Student: What surface does this nanobody cover on its target, a hemerythrin-like domain-containing protein from Pseudomonadota?

The target is: MPRTGVLLSLSREHHTSLVIARAARNAAESNDAALYLTAVKRIEAHWHDMLASHFAQEEALLQLVEDTLDTEIVSRILAEHEELCMLACESCALDSAVRLRRFGDLLAAHVRYEERVLFPQIQSHPRIADETEEPY

The starting nanobody is: EVQLVESGGGVVQPGGSLRLSCAASGSTNSKKSFAWYRQAPGKQRELVALINYFGATGSADSVKGRFTISRVNAKDTVYLQMNSLRPEDTALYYCYMFYYAGGGFRSYWGQGTLVTVSS

In silico complex, binder last:
Amino acid sequence: MPRTGVLLSLSREHHTSLVIARAARNAAESNDAALYLTAVKRIEAHWHDMLASHFAQEEALLQLVEDTLDTEIVSRILAEHEELCMLACESCALDSAVRLRRFGDLLAAHVRYEERVLFPQIQSHPRIADETEEPY
Amino acid sequence: EVQLVESGGGVVQPGGSLRLSCAASGSTNSKKSFAWYRQAPGKQRELVALINYFGATGSADSVKGRFTISRVNAKDTVYLQMNSLRPEDTALYYCYMFYYAGGGFRSYWGQGTLVTVSS
């Protein structure tokens, strides 16, 4: 069954996140300080423009459909949201290359986990199937 | 026991502003997330805005640019600043708090505060 409603909207945003994750990894491998600076600004902007709201919506969904989820899935999603927030925030103290590599790897793995594990488990839930398709 | 106490609802003309407040008490969990939901007569309850435990915010498209959620952690208080109000914003507004602990979500609702936007 194809994704509909709120899950379709979230899946569309995942495409943008994967592009950002790839760019972060590429910048980290470049050994170019100008590219590090540009990429750091890009991940901070992505956090403010899309990712923070995306995570907030997903956490509301996790609560809404908790009855269908394994504890391990919920714990992993919440832990990954917190680490990605720390990596994307302007206050992150990590060396830029380390920060960019960690962010890129984690964001890509996180998106894939949601698409492969979380969304298939919840997409038939009555509260997901009845949701509007507009994201929150 | 956890309690959520809402305030700030009322009657306002279109284009006006209101600020809703929700004070939480009775929870020691440091990773609390808050949301505002609303329910208009004859409609399903809908998410208006959410602020999670590390400060990420999201809002419904219908209120983007007009409503802002914020929190003051020291007071366990969440706010909804509502500007440029429209008749379709008329609803009972509920504070909602949730957190994950002990292998499950805990969630709590306020009693609601009524917002009426009419000329």

Tutor: A mostly helical face, where target Trp47, Ala52, Ala56, Ala60, Leu62, Val74 and Leu78 lie among the polar Glu59, Gln63, Glu66 and Glu82. The nanobody meets it mainly with CDR2 and CDR3. Numbering runs sequentially along each chain, not by an antibody scheme. Every structure and effect on binding here is a computer's judgment of a predicted interface, not a measurement.

Student: Each round mutates the incumbent, the best nanobody so far. What comes of A56V with G58S?

Tutor: The pair is expected to hurt. In CDR2, binder Ala56 rests against target Trp47 and Ala52, while binder Gly58 grazes the surface. Larger side chains might crowd the fit around the alanine, but the variant cannot be placed reliably, so that is a guess.

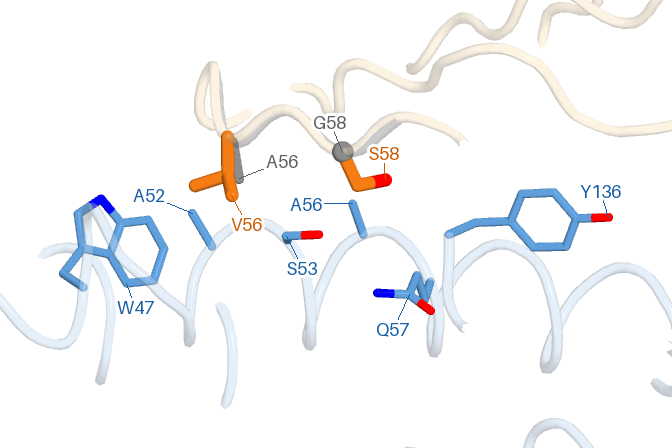
A56V and G58S overlaid on the earlier pose near target Trp47, Ala52 and Ser53, with old side chains gray, new ones orange and target residues blue. These views use one predicted model apiece and draw its polar contacts as dashes; the discussion ignores those that don't recur across predictions.

Student: What about Y100D and F105Y in CDR3?

Tutor: That variant is a poorer predicted binder. Binder Tyr100 lies on target Val74 and Leu78, and binder Phe105 on target Leu62, Gln63, Glu66 and Val74. Adding a charge and a hydroxyl plausibly suits this greasy patch badly, though the new contacts are uncertain.

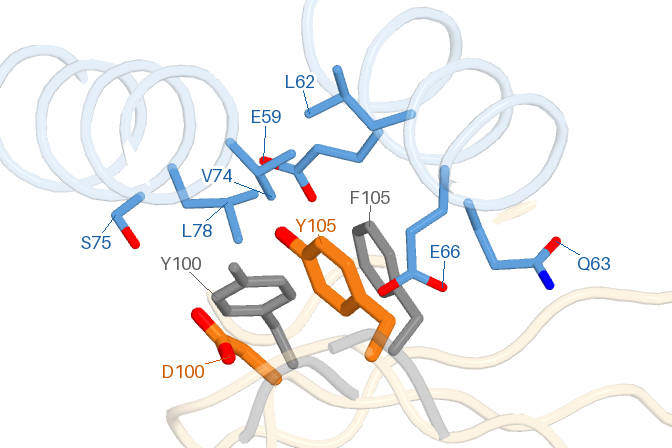
Y100D and F105Y overlaid on the earlier pose, near target Leu62, Val74 and Leu78.

Student: And Y53D with F105I?

Tutor: It comes out behind in the prediction, with no dependable binding arrangement. Binder Tyr53 in CDR2 leans on target Glu82, which might repel an aspartate, and isoleucine lacks the broad ring of binder Phe105. Either could be responsible.

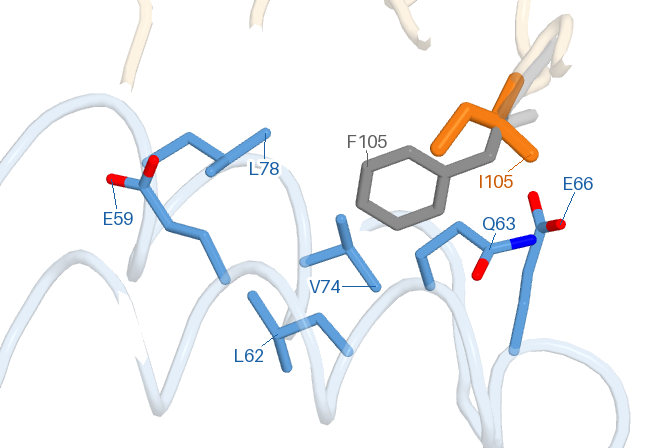
F105I superimposed on the earlier pose, beside target Leu62, Gln63 and Val74.

Student: How do G58P and S59G fare in CDR2?

Tutor: They are expected to make a weaker binder. Both original residues only brush target Ser53 and the area around target Tyr136, and the variant's position is unresolved, so contacts explain little. Proline restricts a backbone while glycine loosens it, which may disturb CDR2.

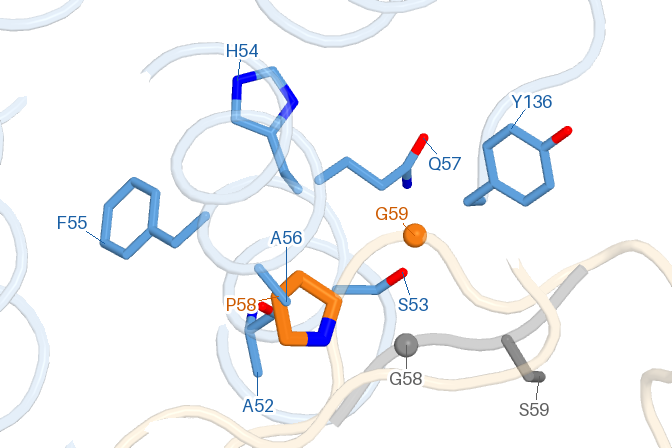
G58P and S59G laid onto the earlier pose, near target Ser53, Ala56 and Tyr136.

Student: What happens with N52D and F105L?

Tutor: The prediction puts them behind the incumbent. Binder Asn52 in CDR2 hydrogen-bonds to target Glu59, so aspartate would bring two negative charges together. Leucine keeps binder position 105 hydrophobic but removes its ring. Without a trustworthy model of this complex, both explanations are inferences.

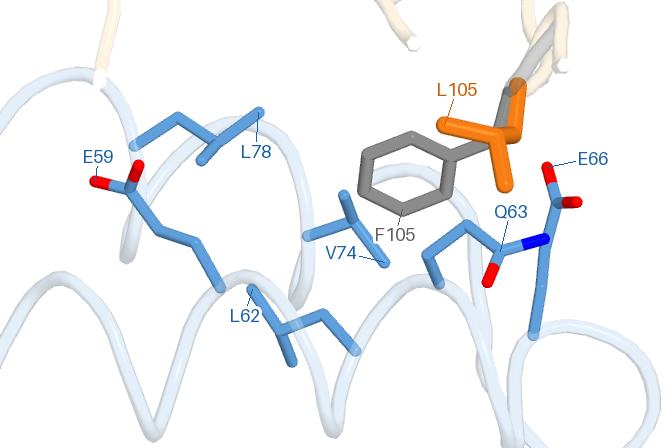
F105L overlaid on the earlier pose, with target Leu62, Glu66 and Val74.

Student: What about S33T in CDR1 with G104K in CDR3?

Tutor: This is expected to be a much stronger binder, and it becomes the incumbent. Binder position 33 has no consistent target contact before or after, and binder Lys104 only skims target Glu66, as the glycine does. Elsewhere, binder Asn52 gains packing against target Ala56. Lysine may complement the acidic surface, or the loops may settle differently, but the contacts do not explain so large a gain.

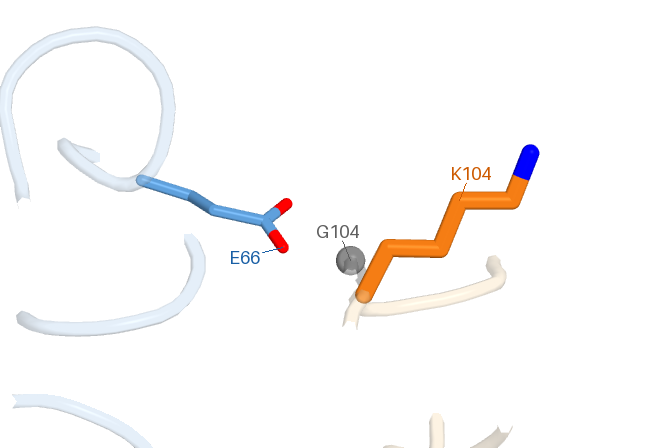
G104K beside target Glu66.

Student: With those carried forward, what do Y53F and F105M do?

Tutor: They are expected to hurt badly, and no reliable placement emerges. In this incumbent, binder Tyr53 hydrogen-bonds to target Glu59, which a phenylalanine side chain cannot do. Flexible methionine may also cover target Leu62 and Val74 less well than a ring. The two effects cannot be separated.

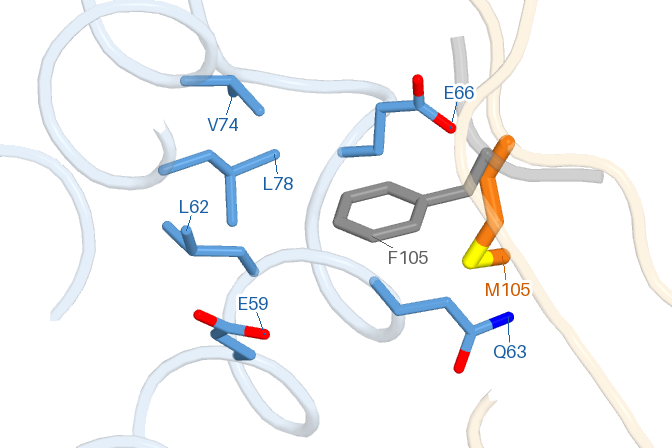
F105M laid onto the earlier pose, near target Leu62, Gln63 and Val74.

Student: How does the round with Y100W and F105N go?

Tutor: It gives a far poorer predicted binder. Binder Trp100 loses the tyrosine's hydrogen bond to target Ser75 but spreads onto target Leu62, Gln63 and Glu66. Binder Asn105 keeps the backbone hydrogen bond to target Glu66, yet packs against target Gln63 alone. Apparently a larger ring at 100 does not make up for the one removed at 105.

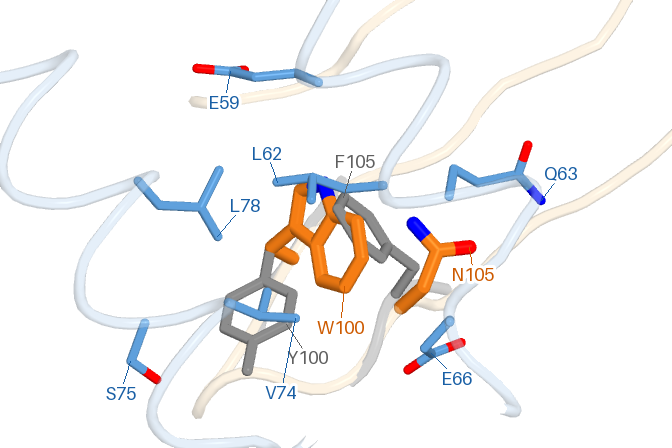
Y100W and F105N among target Leu62, Gln63, Glu66, Val74 and Ser75.

Student: And A56T in CDR2 with F98W in CDR3?

Tutor: Together they come out far behind in the prediction. Binder Thr56 touches target Ala52, as the alanine does. The ring at binder 98 stays on target Gln63 but trades target Ala60 for Glu59, and binder Phe105 gains target Leu78. Threonine is branched like valine and may fit awkwardly, but these contacts identify no culprit.

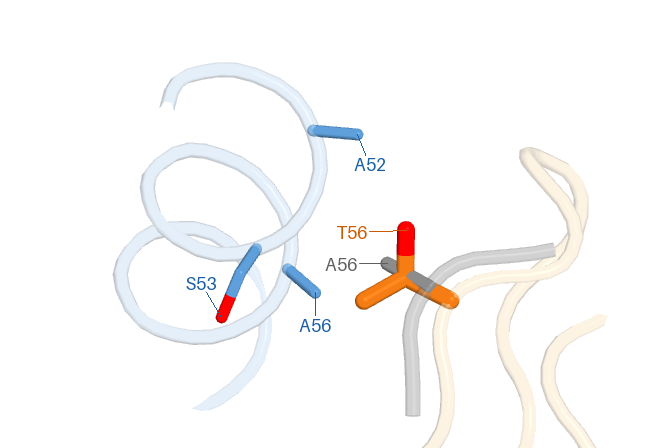
A56T near target Ala52, Ser53 and Ala56.

Student: What follows from T57Y and Y100T?

Tutor: A much weaker binder is expected. Binder position 57 in CDR2 stays peripheral, while binder Thr100 scarcely reaches target Val74 and Leu78 and loses the bond to target Ser75. The nanobody shifts, with its Phe54 leaving target Trp47 and Phe55 and gaining Glu82, and its Asn52 leaving target Ala56. Threonine may be too short to anchor CDR3.

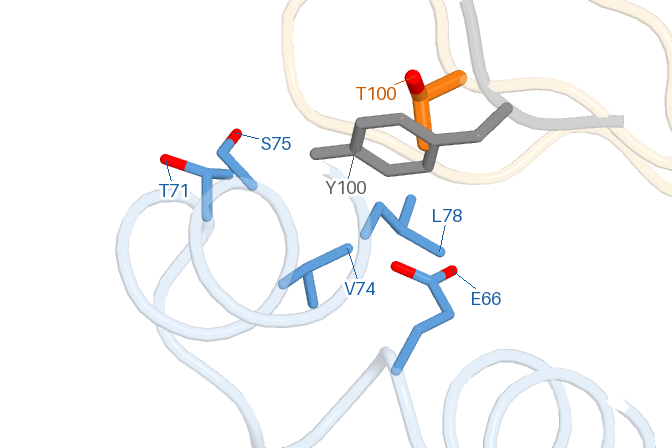
Y100T with target Val74, Ser75 and Leu78.

Student: What about Y53H with G103Y?

Tutor: This pair falls far behind in the prediction. Histidine may not reproduce the bond from binder Tyr53 to target Glu59, and tyrosine adds bulk where binder Gly103 in CDR3 just brushes target Glu66 and Thr71. The docking is too uncertain to show which matters.

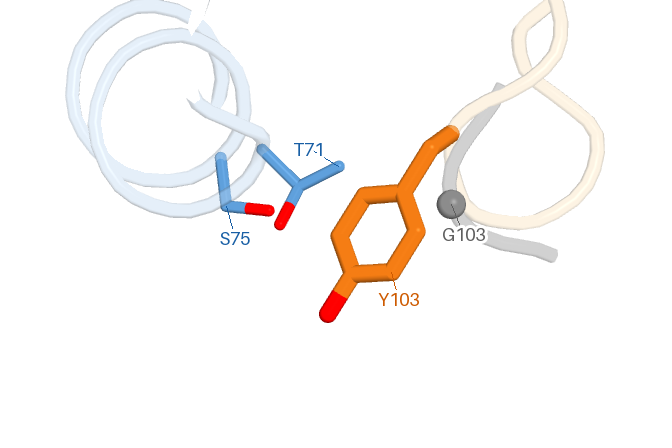
G103Y near target Thr71 and Ser75.

Student: How do K31R and N52H compare with the incumbent?

Tutor: They make a poorer predicted binder. In CDR1, binder Arg31 keeps the lysine's salt bridge to target Glu82 and adds packing there. Binder His52 stays against target Ala56 and adds a hydrogen bond to target Glu59. The contacts do not explain the setback, a reminder that extra contacts need not improve a design.

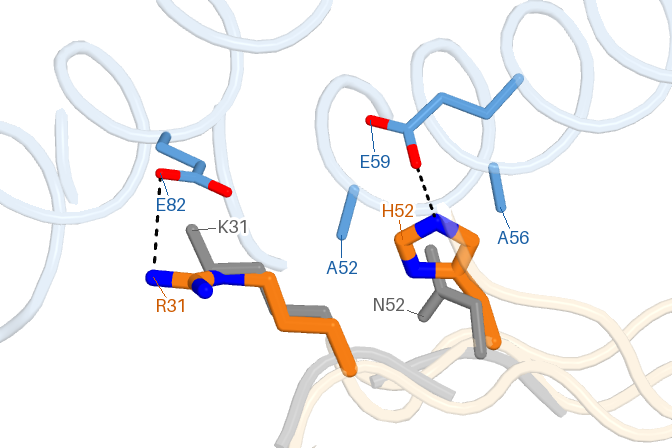
K31R and N52H with target Ala56, Glu59 and Glu82.

Student: And F98E with G103D?

Tutor: These mutations are expected to hurt greatly, and the complex has no convincing geometry. Binder Phe98 gives up the ring that covers target Ala60 and Gln63, while two acids arrive at a face already carrying target Glu59 and Glu66. Lost packing and repulsion are both plausible.

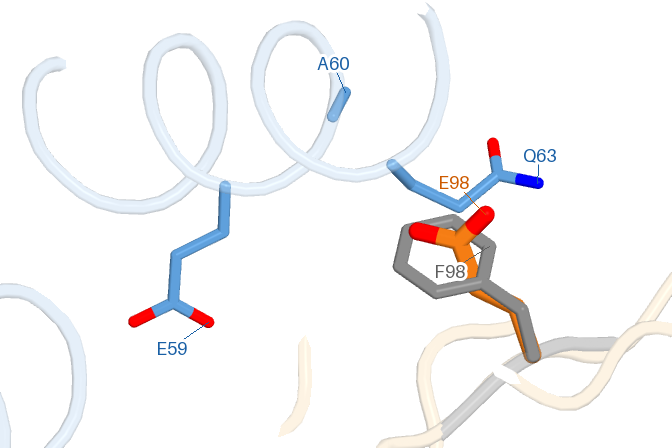
F98E superimposed on the earlier pose, beside target Glu59, Ala60 and Gln63.

Student: What do K31M and F105Y give?

Tutor: A far poorer predicted binder, whose placement is unclear. Methionine cannot form the salt bridge from binder Lys31 to target Glu82, and the added hydroxyl may sit uneasily near target Leu62 and Val74. F105Y has now appeared in two losing pairs, though never alone.

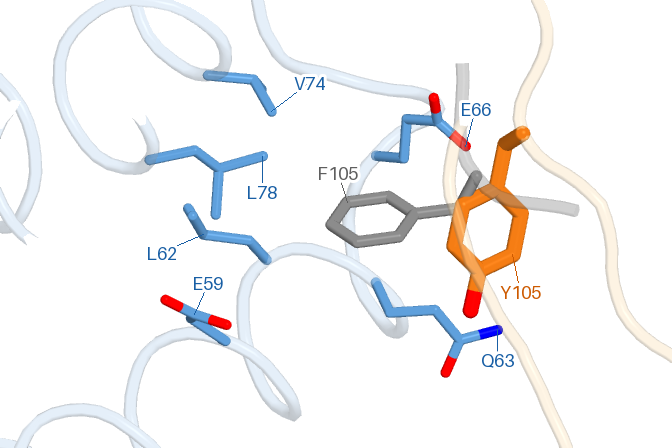
F105Y overlaid on the earlier pose, near target Leu62, Glu66 and Val74.

Student: How about Y100P with G103Y?

Tutor: That is expected to be a weaker binder. Binder Pro100 retains target Leu78 but loses Val74 and the bond to Ser75. Binder Tyr103 now rests on target Thr71, and binder Phe98, Lys104 and Phe105 gain packing on target Glu59, Glu66 and Leu78, respectively. These additions seem not to repay the loss of the ring at 100.

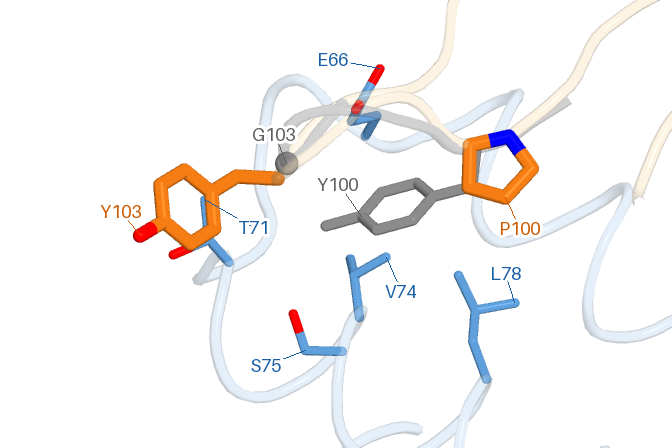
Y100P and G103Y beside target Thr71, Val74, Ser75 and Leu78.

Student: What happens with G58F and F105W?

Tutor: They come out ahead in the prediction, and both join the incumbent. Binder Phe58 reaches target Ala56 and Gln57, where glycine makes no lasting contact. Binder Trp105 covers the same residues as the phenylalanine, though the earlier backbone hydrogen bond drops out. Binder Asn52 trades packing on target Ala56 for a bond to Glu59, binder Tyr53 bonds to target Glu82, and binder Leu50 gains target Ala60. More buried aromatic surface probably helps, but neither mutation can claim sole credit.

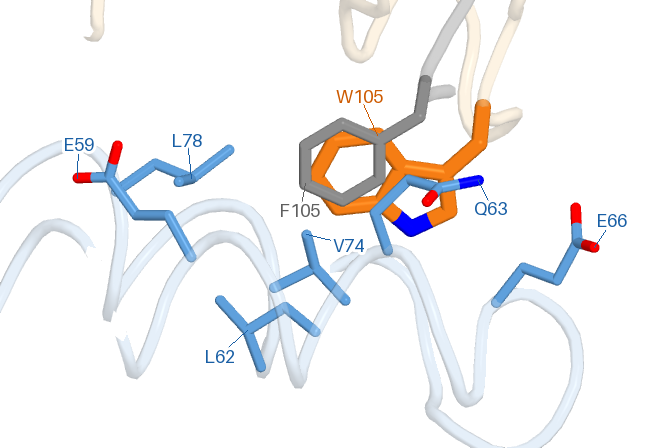
F105W among target Leu62, Gln63, Glu66 and Val74.

Student: From there, what do Y53S and F98W do?

Tutor: They are expected to help, and both are kept. Binder Ser53 gives up the tyrosine's packing and hydrogen bond with target Glu82. Binder Trp98 holds target Gln63 and adds Ala60, which binder Leu50 releases. So tyrosine at 53 is dispensable here, and the earlier result with F98W may reflect its partner, A56T, or the different surrounding sequence.

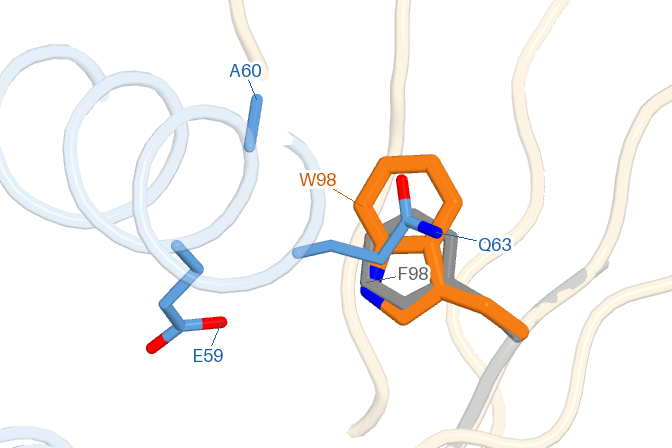
F98W near target Glu59, Ala60 and Gln63.

Student: And F58I with W98D?

Tutor: The variant is expected to be a much weaker binder. Binder Ile58 still meets target Ala56 and Gln57, but binder Asp98 replaces the ring's packing with a hydrogen bond to target Gln63. Binder Leu50 and Tyr96 also lose packing, and binder Tyr100 loses a bond to target Thr71, although binder Trp105 gains target Leu78. Aspartate is the likelier cause, but it is not isolated.

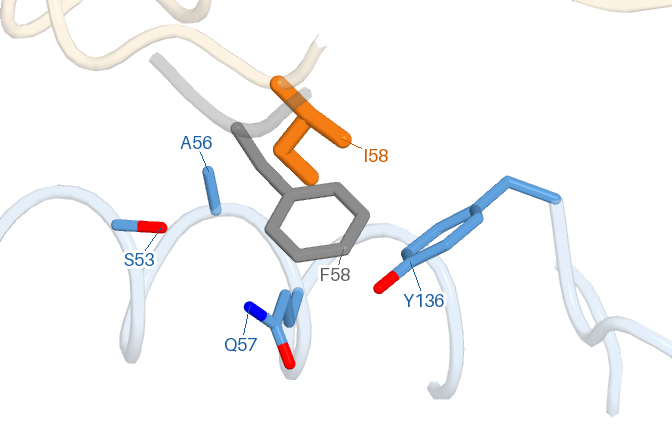
F58I beside target Ser53, Ala56, Gln57 and Tyr136.

Student: Which design stands best overall?

Tutor: The one carrying S33T, Y53S, G58F, F98W, G104K and F105W. It is a far better predicted binder than the start, with a confidently modelled interface.

Its sequence is: EVQLVESGGGVVQPGGSLRLSCAASGSTNSKKTFAWYRQAPGKQRELVALINSFGATFSADSVKGRFTISRVNAKDTVYLQMNSLRPEDTALYYCYMWYYAGGKWRSYWGQGTLVTVSS

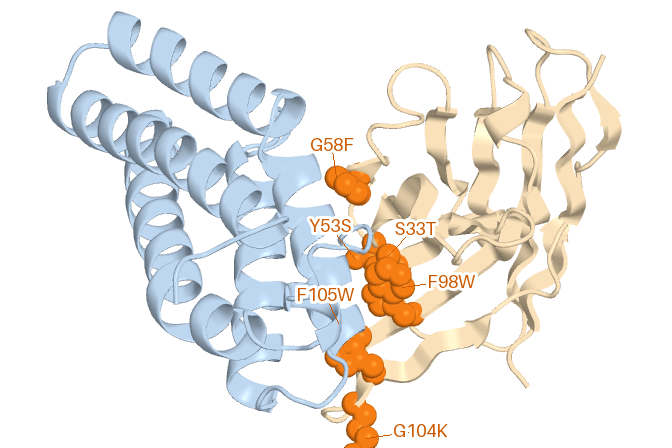
The whole final complex, with the target pale blue, the binder pale orange and side chains that differ from the start as orange spheres.

Student: So what does this target want from a binder?

Tutor: The predictions favor broad aromatic side chains over its helices. In CDR3, binder Trp98 covers target Ala60 and Gln63, binder Tyr100 covers target Thr71, Val74 and Leu78, and binder Trp105 covers target Leu62, Gln63, Glu66 and Val74. In CDR2, binder Phe54 sits against target Trp47, His81, Glu82 and Cys85, and binder Phe58 against target Ala56 and Gln57.

Polar partners complete the fit: binder Lys31 pairs with target Glu82, binder Asn52 with target Glu59, and binder Tyr96 with target Gln63. The predictions also favor a small alanine at binder 56, and binder Thr33 with Lys104 despite their scant contact. They disfavor designs that add acids facing this acidic surface or remove the aromatic rings at binder 98, 100 or 105. Because the mutations come in pairs, each preference at a single position remains an inference.